Side-chain swaps in a minibinder against a DUF3791 protein

The target is a bacterial DUF3791 domain-containing protein.

Target sequence: MEANKILLQRKFARIIESLAKEAHITEEEAMGLFYTSKTYQLISQGISDLHCYADGYLVDELMLEYHLKKDIGYY

Starting binder sequence: MKPISQLSPAEARREFAAVTVEALQVIAALRAEAGDSPEDRADARFFGRMAMWFLREFAKVGGITDIAELERRLLN

Here is the predicted structure of the unmutated complex.
């Protein structure tokens, strides 16, 4: 079980780093956005295996939640 | 869990204690696995920054002011 906790924390670190890069904000700003997000609240409640979703999907959800744009644009 | 800003001081102190224990366990495991790898040690420090974000928020609500030693343990 401790290995699963470590893997989850490494997943969160990757998500935060990717969010910072994609949104062009600092890692500290990304931590704040991630940990106050609905996405994190659902994961922390154990809802629907969200911790198993791909990092990119979760980063996309965070970008949408905060109305941030990826480099690929929306048309 | 409800938003951090809505926790009672007692709830915030409980979360502070719980996150402290968990963070120290995870950091110890990450440091042990890192060995001499500077990149893996940087991963452990980044996790410490993640944990400290939570601990500062809980400390604000819970009235916890003596966190400097914990910061040193988590951020180094």
């Amino acid at each position: 079980m401790e290995a699963n906790k470590i893997l989850l924390q490494r997943k969160f670190a990757r998500i935060i780093e990717s969010l910072a890069k994609e949104a062009h904000i600092t890692e500290e700003e990304a931590m704040g956005l991630f940990y106050t997000s609905k996405t994190y609240q659902l994961i922390s409640q154990g809802i629907s295996d969200l911790h198993c979703y791909a990092d990119g999907y979760l980063v996309d959800e965070l970008m949408l939640e905060y109305h941030l744009k990826k480099d690929i644009g929306y048309y | 869990m409800k938003p951090i800003s809505q926790l009672s001081p007692a709830e915030a102190r409980r979360e502070f204690a719980a996150v402290t224990v968990e963070a120290l366990q995870v950091i110890a495991a990450l440091r042990a696995e890192a060995g001499d790898s500077p990149e893996d040690r940087a991963d452990a420090r980044f996790f410490g920054r993640m944990a400290m974000w939570f601990l500062r928020e809980f400390a604000k609500v819970g009235g916890i002011t003596d966190i400097a030693e914990l910061e040193r343990r988590l951020l180094n």

Every structure and every effect on binding described here comes from computation, not from experiment.

1. What does the swap A51Y, in the binder's second helix, do to the starting design? Prediction: binding is about unchanged. Neither alanine nor the much larger tyrosine keeps a lasting contact with the target. The binder shifts, with its E22 losing packing against target K5 and its F46 against target E17 and E27. The starting design remains the reference, the best so far, on which the next mutant is built.

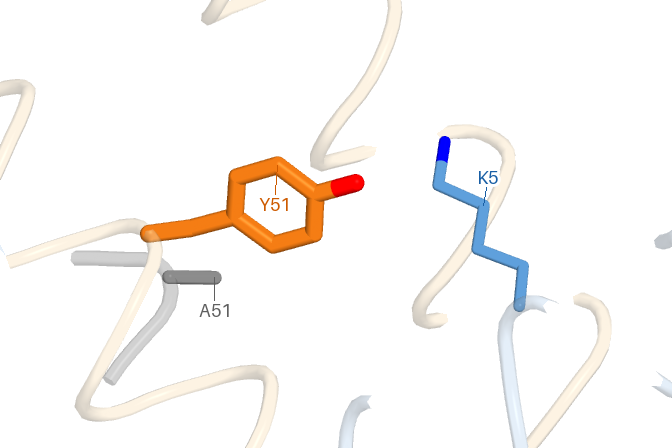
A51Y near target K5, with the old side chain gray, the new one orange and the target residue blue. Dashes in these pictures mark polar contacts in a single prediction; the description keeps to bonds found in a majority of the models.

2. What happens when D43E lengthens an acidic side chain in the second helix by one carbon? Prediction: the mutant far outperforms the reference in silico. Aspartate has no lasting partner, whereas glutamate lies against target R10 and forms a salt bridge with it. The extra reach probably brings the opposite charges together. Although binder R49 loses contact with target M31, this mutant becomes the reference.

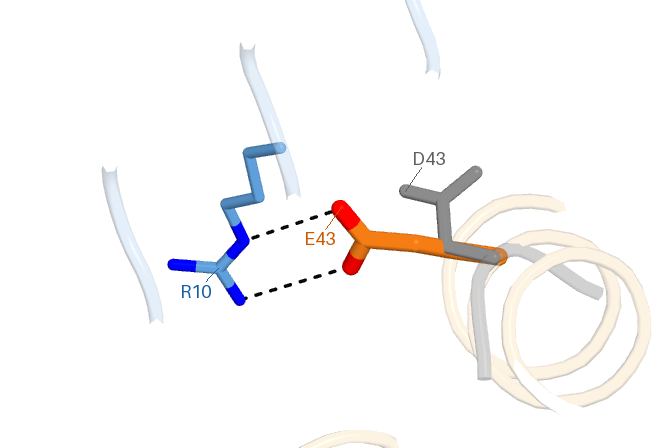
D43E with target R10.

3. How does F46L, one helical turn further along, fare? Prediction: it comes out behind. Phenylalanine spans target A13, I16, E17, E27 and M31, while leucine reaches only A13 and E17. Target M31 also trades its contact with binder W53 for one with binder R49. Leucine is hydrophobic too, but seems too small to cover this patch, and F46 stays.

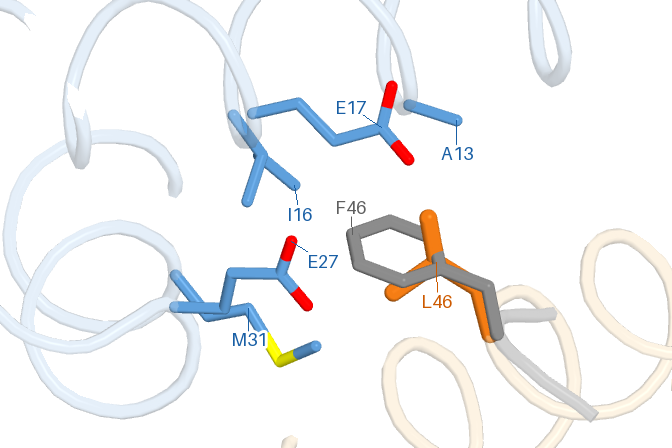
F46L with target A13, I16, E17, E27 and M31.

4. What about V26Y, which puts an aromatic ring on the first helix? Prediction: the swap is expected to weaken binding. Valine only grazes target M1, whereas tyrosine rests against target M1 and I6. The added contact does not explain the setback, and the reference keeps valine.

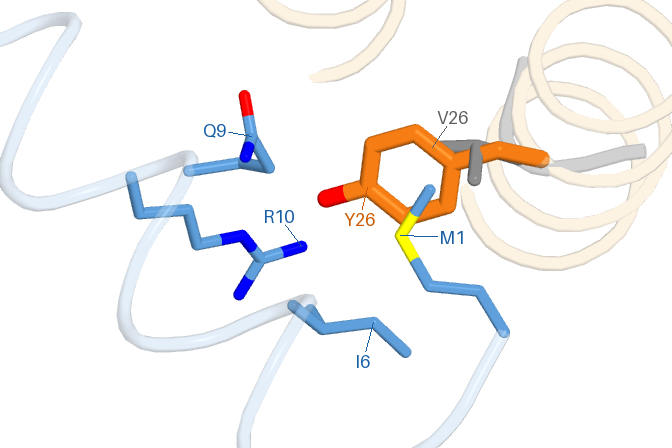
V26Y with target M1, I6, Q9 and R10.

5. What follows from R49H in the second helix? Prediction: this mutant underperforms in silico and is set aside. Arginine forms salt bridges with target E27 and E28, while the shorter, mostly neutral histidine touches target M31 instead. Either the lost charge or the ring's shape could be responsible, and this mutant alone cannot separate them.

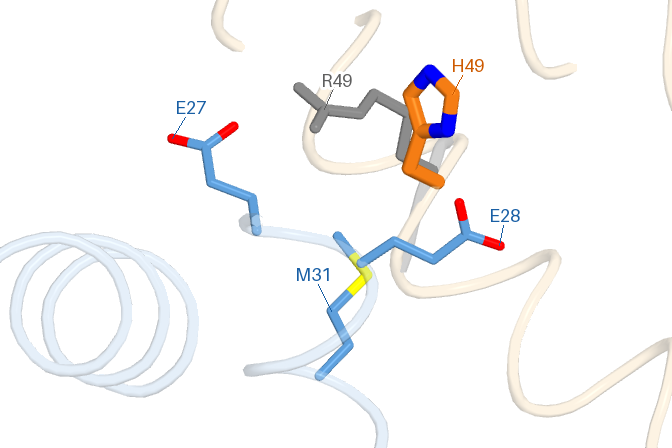
R49H with target E27, E28 and M31.

6. How does the second helix take an acid in place of a ring, with F47E? Prediction: computed binding is weaker. Phenylalanine lies against target Q9 and R10. Glutamate keeps only Q9 and makes no salt bridge with R10, while binder W53 loses target T36. The position appears to prefer a nonpolar surface despite the positive charge nearby, and the swap is dropped.

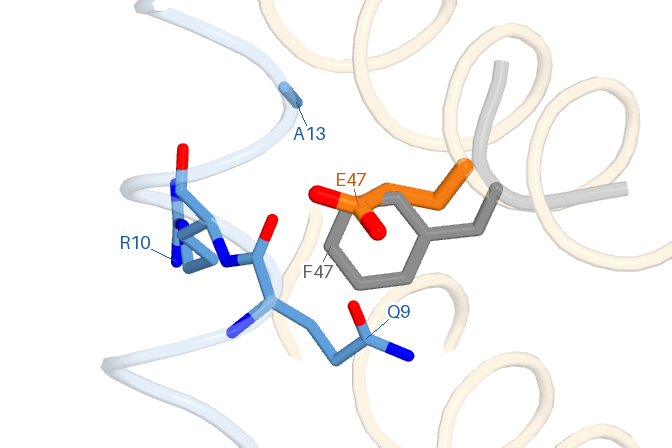
F47E with target Q9, R10 and A13.

7. And what if F54R puts a basic residue in place of a ring later in that helix? Prediction: the mutant comes out ahead and becomes the reference. Phenylalanine leans on target Y35 and Y40, whereas arginine stays against Y35 and hydrogen-bonds to Y40. A long chain with a polar tip plausibly suits tyrosines, which offer both a ring and a hydroxyl. Elsewhere, binder R49 regains target M31 and binder W53 loses target T36.

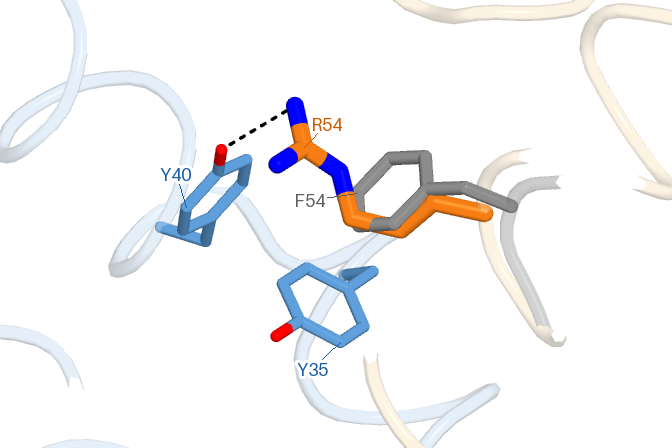
F54R with target Y35 and Y40.

8. What does R49Y do in this new reference? Prediction: modelled binding is far weaker, so arginine stays. Tyrosine keeps the contact with target M31 but gives up the salt bridges to target E27 and E28. As with histidine, a rigid ring replaces a flexible charged chain, so shape and charge remain entangled.

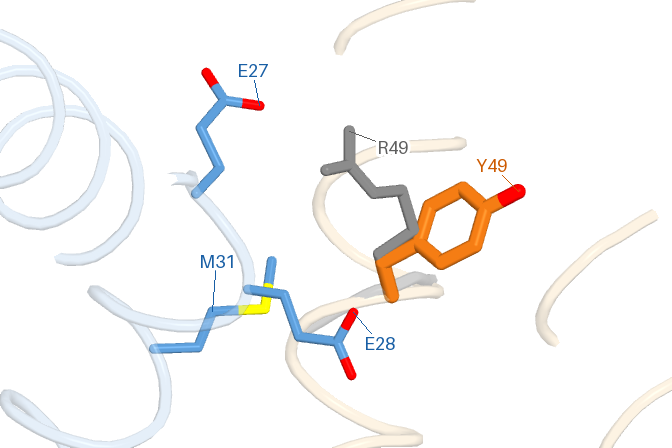
R49Y with target E27, E28 and M31.

9. Where does W53Y, a smaller aromatic in the second helix, leave the design? Prediction: behind the reference. Tyrosine meets target M31, G32 and Y35 just as tryptophan does, although binder R49 slips off M31. Tryptophan's broader ring may cover this surface more fully, and it is retained.

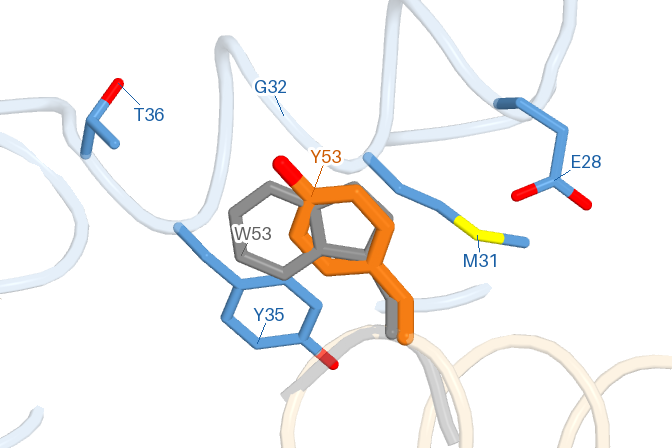
W53Y with target E28, M31, G32, Y35 and T36.

10. What comes of R49M, a flexible chain without a charge? Prediction: computed binding holds about level, and the reference stands. Methionine keeps the contact with target M31 and loses the salt bridges to target E27 and E28. Those bridges therefore look dispensable, which points to ring shape as the likelier trouble with histidine and tyrosine.

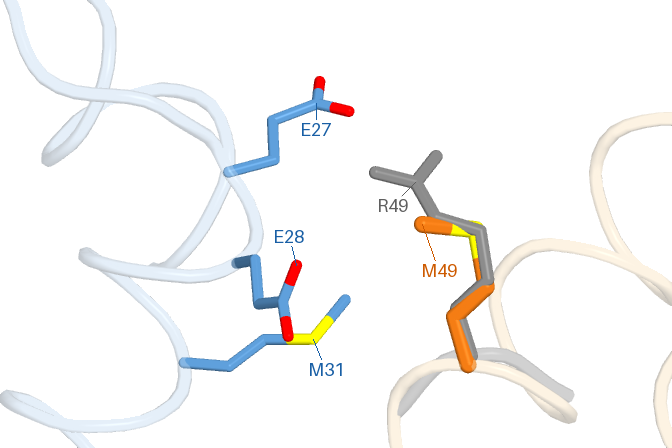
R49M with target E27, E28 and M31.

11. What is the effect of E22H on the first helix? Prediction: the mutant roughly ties with the reference and is not carried forward. Glutamate only brushes target Q9, while histidine settles against it. Meanwhile binder F46 loses target I16, so a gain in one place may offset a loss in another.

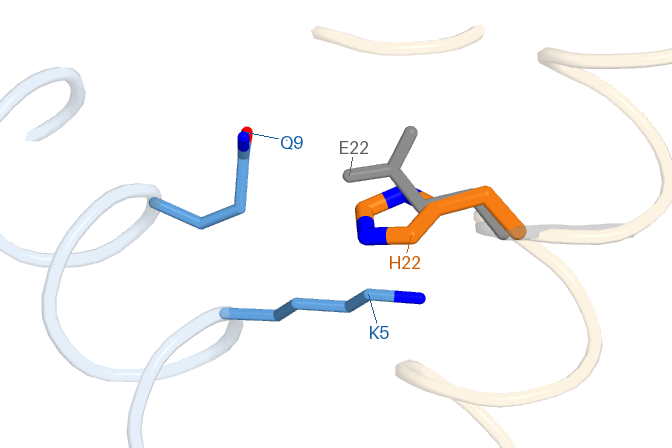
E22H with target K5 and Q9.

12. How does a neutral, polar chain do in R49Q? Prediction: there is little change in silico, and the reference is kept. Glutamine holds on to target M31 without arginine's salt bridges to target E27 and E28, and the bridge from binder E33 to target R10 also goes. Like methionine, it suggests that a flexible chain reaching M31 is enough here.

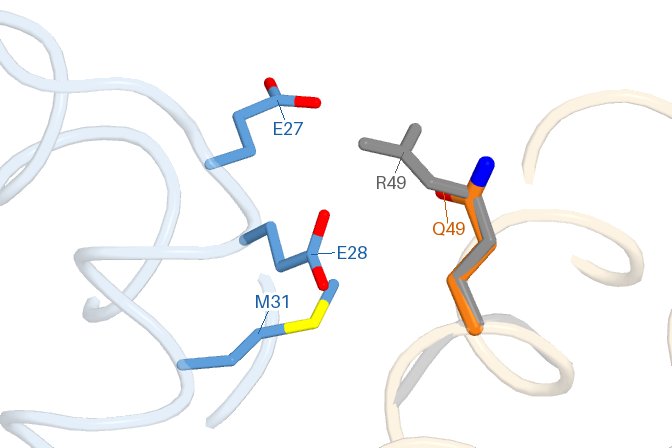
R49Q with target E27, E28 and M31.

13. What if E43Y exchanges the acid facing target R10 for an aromatic ring? Prediction: the mutant falls far behind. Tyrosine touches target R10 and A13 and hydrogen-bonds to the target backbone at Q9 and R10. However, R10 loses its salt bridges with binder E43 and E33. The new contacts apparently cannot replace that charge pairing, so glutamate stays.

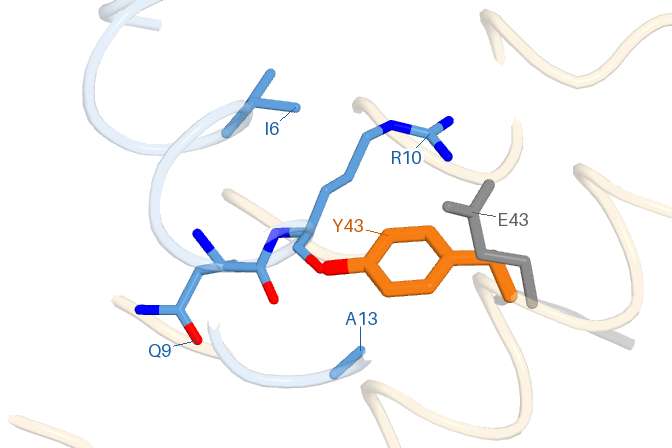
E43Y with target I6, Q9, R10 and A13.

14. How does W53F, a ring with no polar group, compare? Prediction: it underperforms in silico. Phenylalanine retains tryptophan's partners, target M31, G32 and Y35, so the contacts alone give no explanation. Since tyrosine also trails, ring size is a more likely cause than tyrosine's hydroxyl. The reference keeps W53.

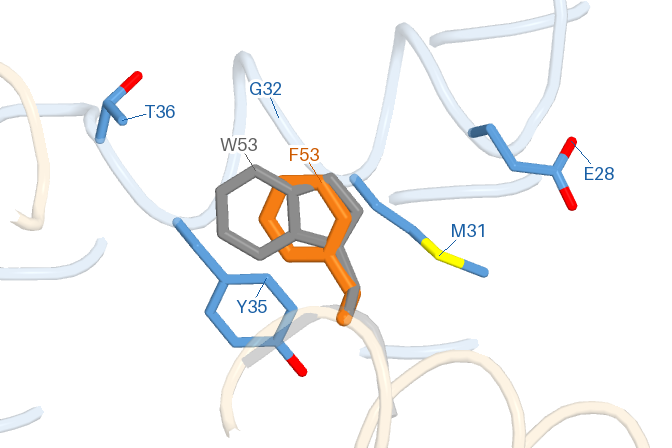
W53F with target E28, M31, G32, Y35 and T36.

15. What does a more polar ring do in F46H? Prediction: binding is expected to be far weaker, and the swap is discarded. Phenylalanine covers target A13, I16, E17, E27 and M31, but the mutant cannot be placed reliably, so its contacts are unknown. Taken with leucine, the result suggests that this patch favors both size and hydrophobicity.

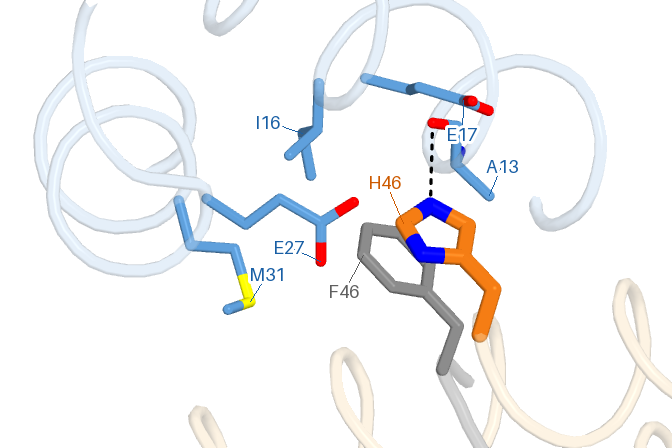
F46H with target A13, I16, E17, E27 and M31.

16. What happens when E43R reverses the charge at binder position 43? Prediction: the mutant underperforms by a wide margin in silico and is dropped. Glutamate pairs with target R10, whereas arginine finds no stable partner, plausibly because like charges repel. Binder E22 gains a hydrogen bond to target Q9 and binder L30 meets R10, but binder R49 loses target E28 and M31.

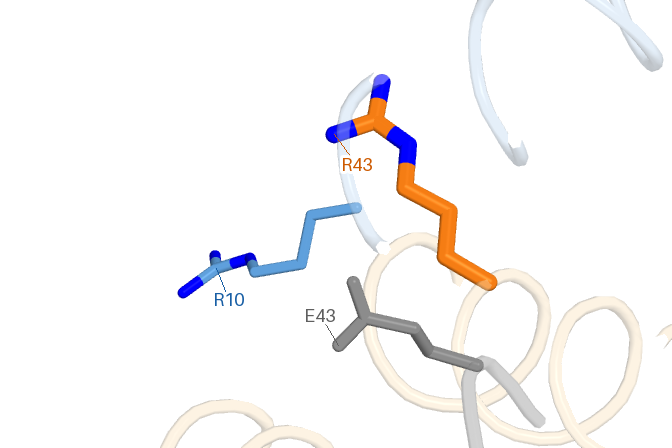
E43R with target R10.

17. How does the second helix respond to R54P? Prediction: modelled binding weakens, so arginine remains. Proline still touches target Y35 but cannot supply the hydrogen bond to target Y40, and binder M50 loses target M31. Having no backbone NH, proline may also disturb the helix.

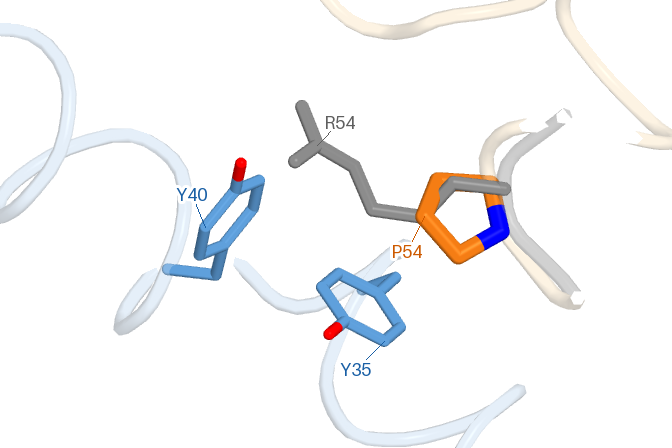
R54P with target Y35 and Y40.

18. What about M1S, in the loop at the binder's N-terminus? Prediction: computed binding is stronger, and this mutant becomes the reference. Methionine only skims target Q41 and Q45. Serine hydrogen-bonds to target S44 and adds a backbone hydrogen bond with Q45. A small polar residue seems better matched to this polar stretch.

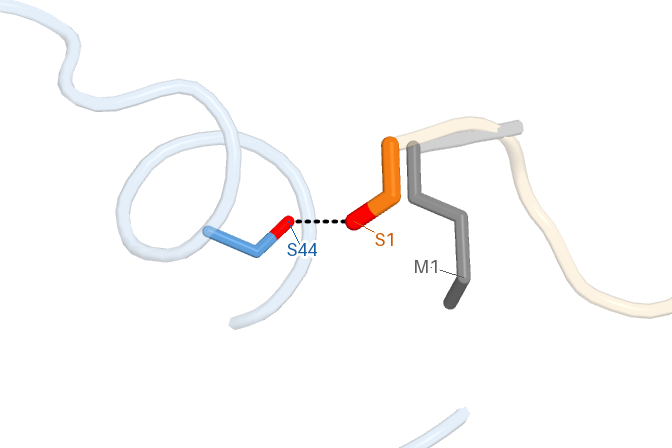
Binder swap M1S with target S44.

19. What results when F47I replaces a ring with a branched aliphatic chain? Prediction: the mutant outperforms the reference in silico and replaces it. Isoleucine touches target Q9, R10 and A13, as phenylalanine does. Around it, binder V26 gains packing against target I6 and Q9, and binder E43 against R10, while binder F46 loses target E17. A compact residue that, unlike glutamate, is nonpolar may let its neighbors settle closer.

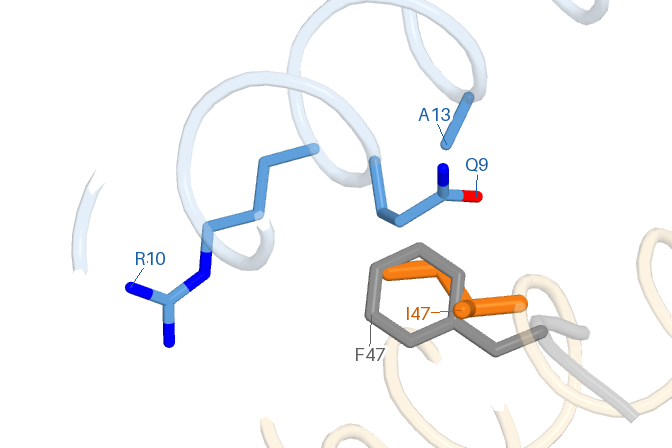
F47I with target Q9, R10 and A13.

The best design overall is M1S+D43E+F47I+F54R. It comes out far ahead of the start in the prediction, and its interface is modelled with confidence.

Final binder sequence: SKPISQLSPAEARREFAAVTVEALQVIAALRAEAGDSPEDRAEARFIGRMAMWRLREFAKVGGITDIAELERRLLN

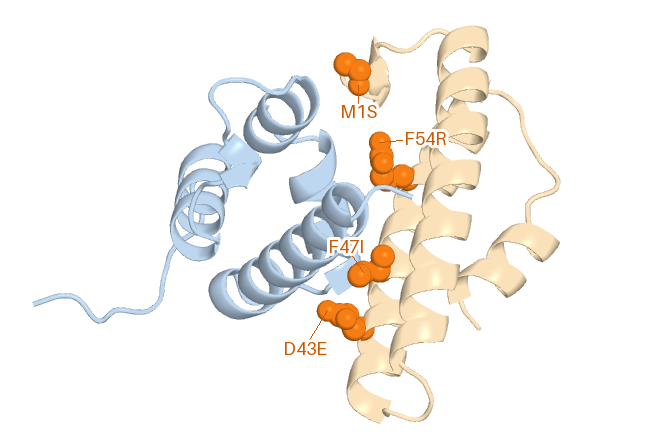
The final complex, with the target pale blue, the binder pale orange and side chains that differ from the start as orange spheres.

What, then, does this target want from a binder? The predictions favor an interface carried mainly by the binder's second helix. Position 43 calls for glutamate, which joins binder E33 in pairing with target R10. Large aromatics are preferred at F46, over target A13, I16, E27 and M31, and at W53, over target M31, G32 and Y35. Between them binder M50 contacts target F12, A13, I16 and M31, though no mutant tests it. The predictions also favor compact, nonpolar isoleucine at 47, arginine at 54 to hydrogen-bond with target Y40, and serine at 1 beside target Q45. At 49, a flexible chain appears to matter more than charge.

The same predictions argue against aspartate, tyrosine or arginine at binder position 43, smaller side chains at 46 and 53, an acid at 47, rings at 49, proline at 54 and tyrosine at 26. Extra contacts alone do not ensure stronger predicted binding: the favored side chains are those whose reach, shape and charge suit the surface they face.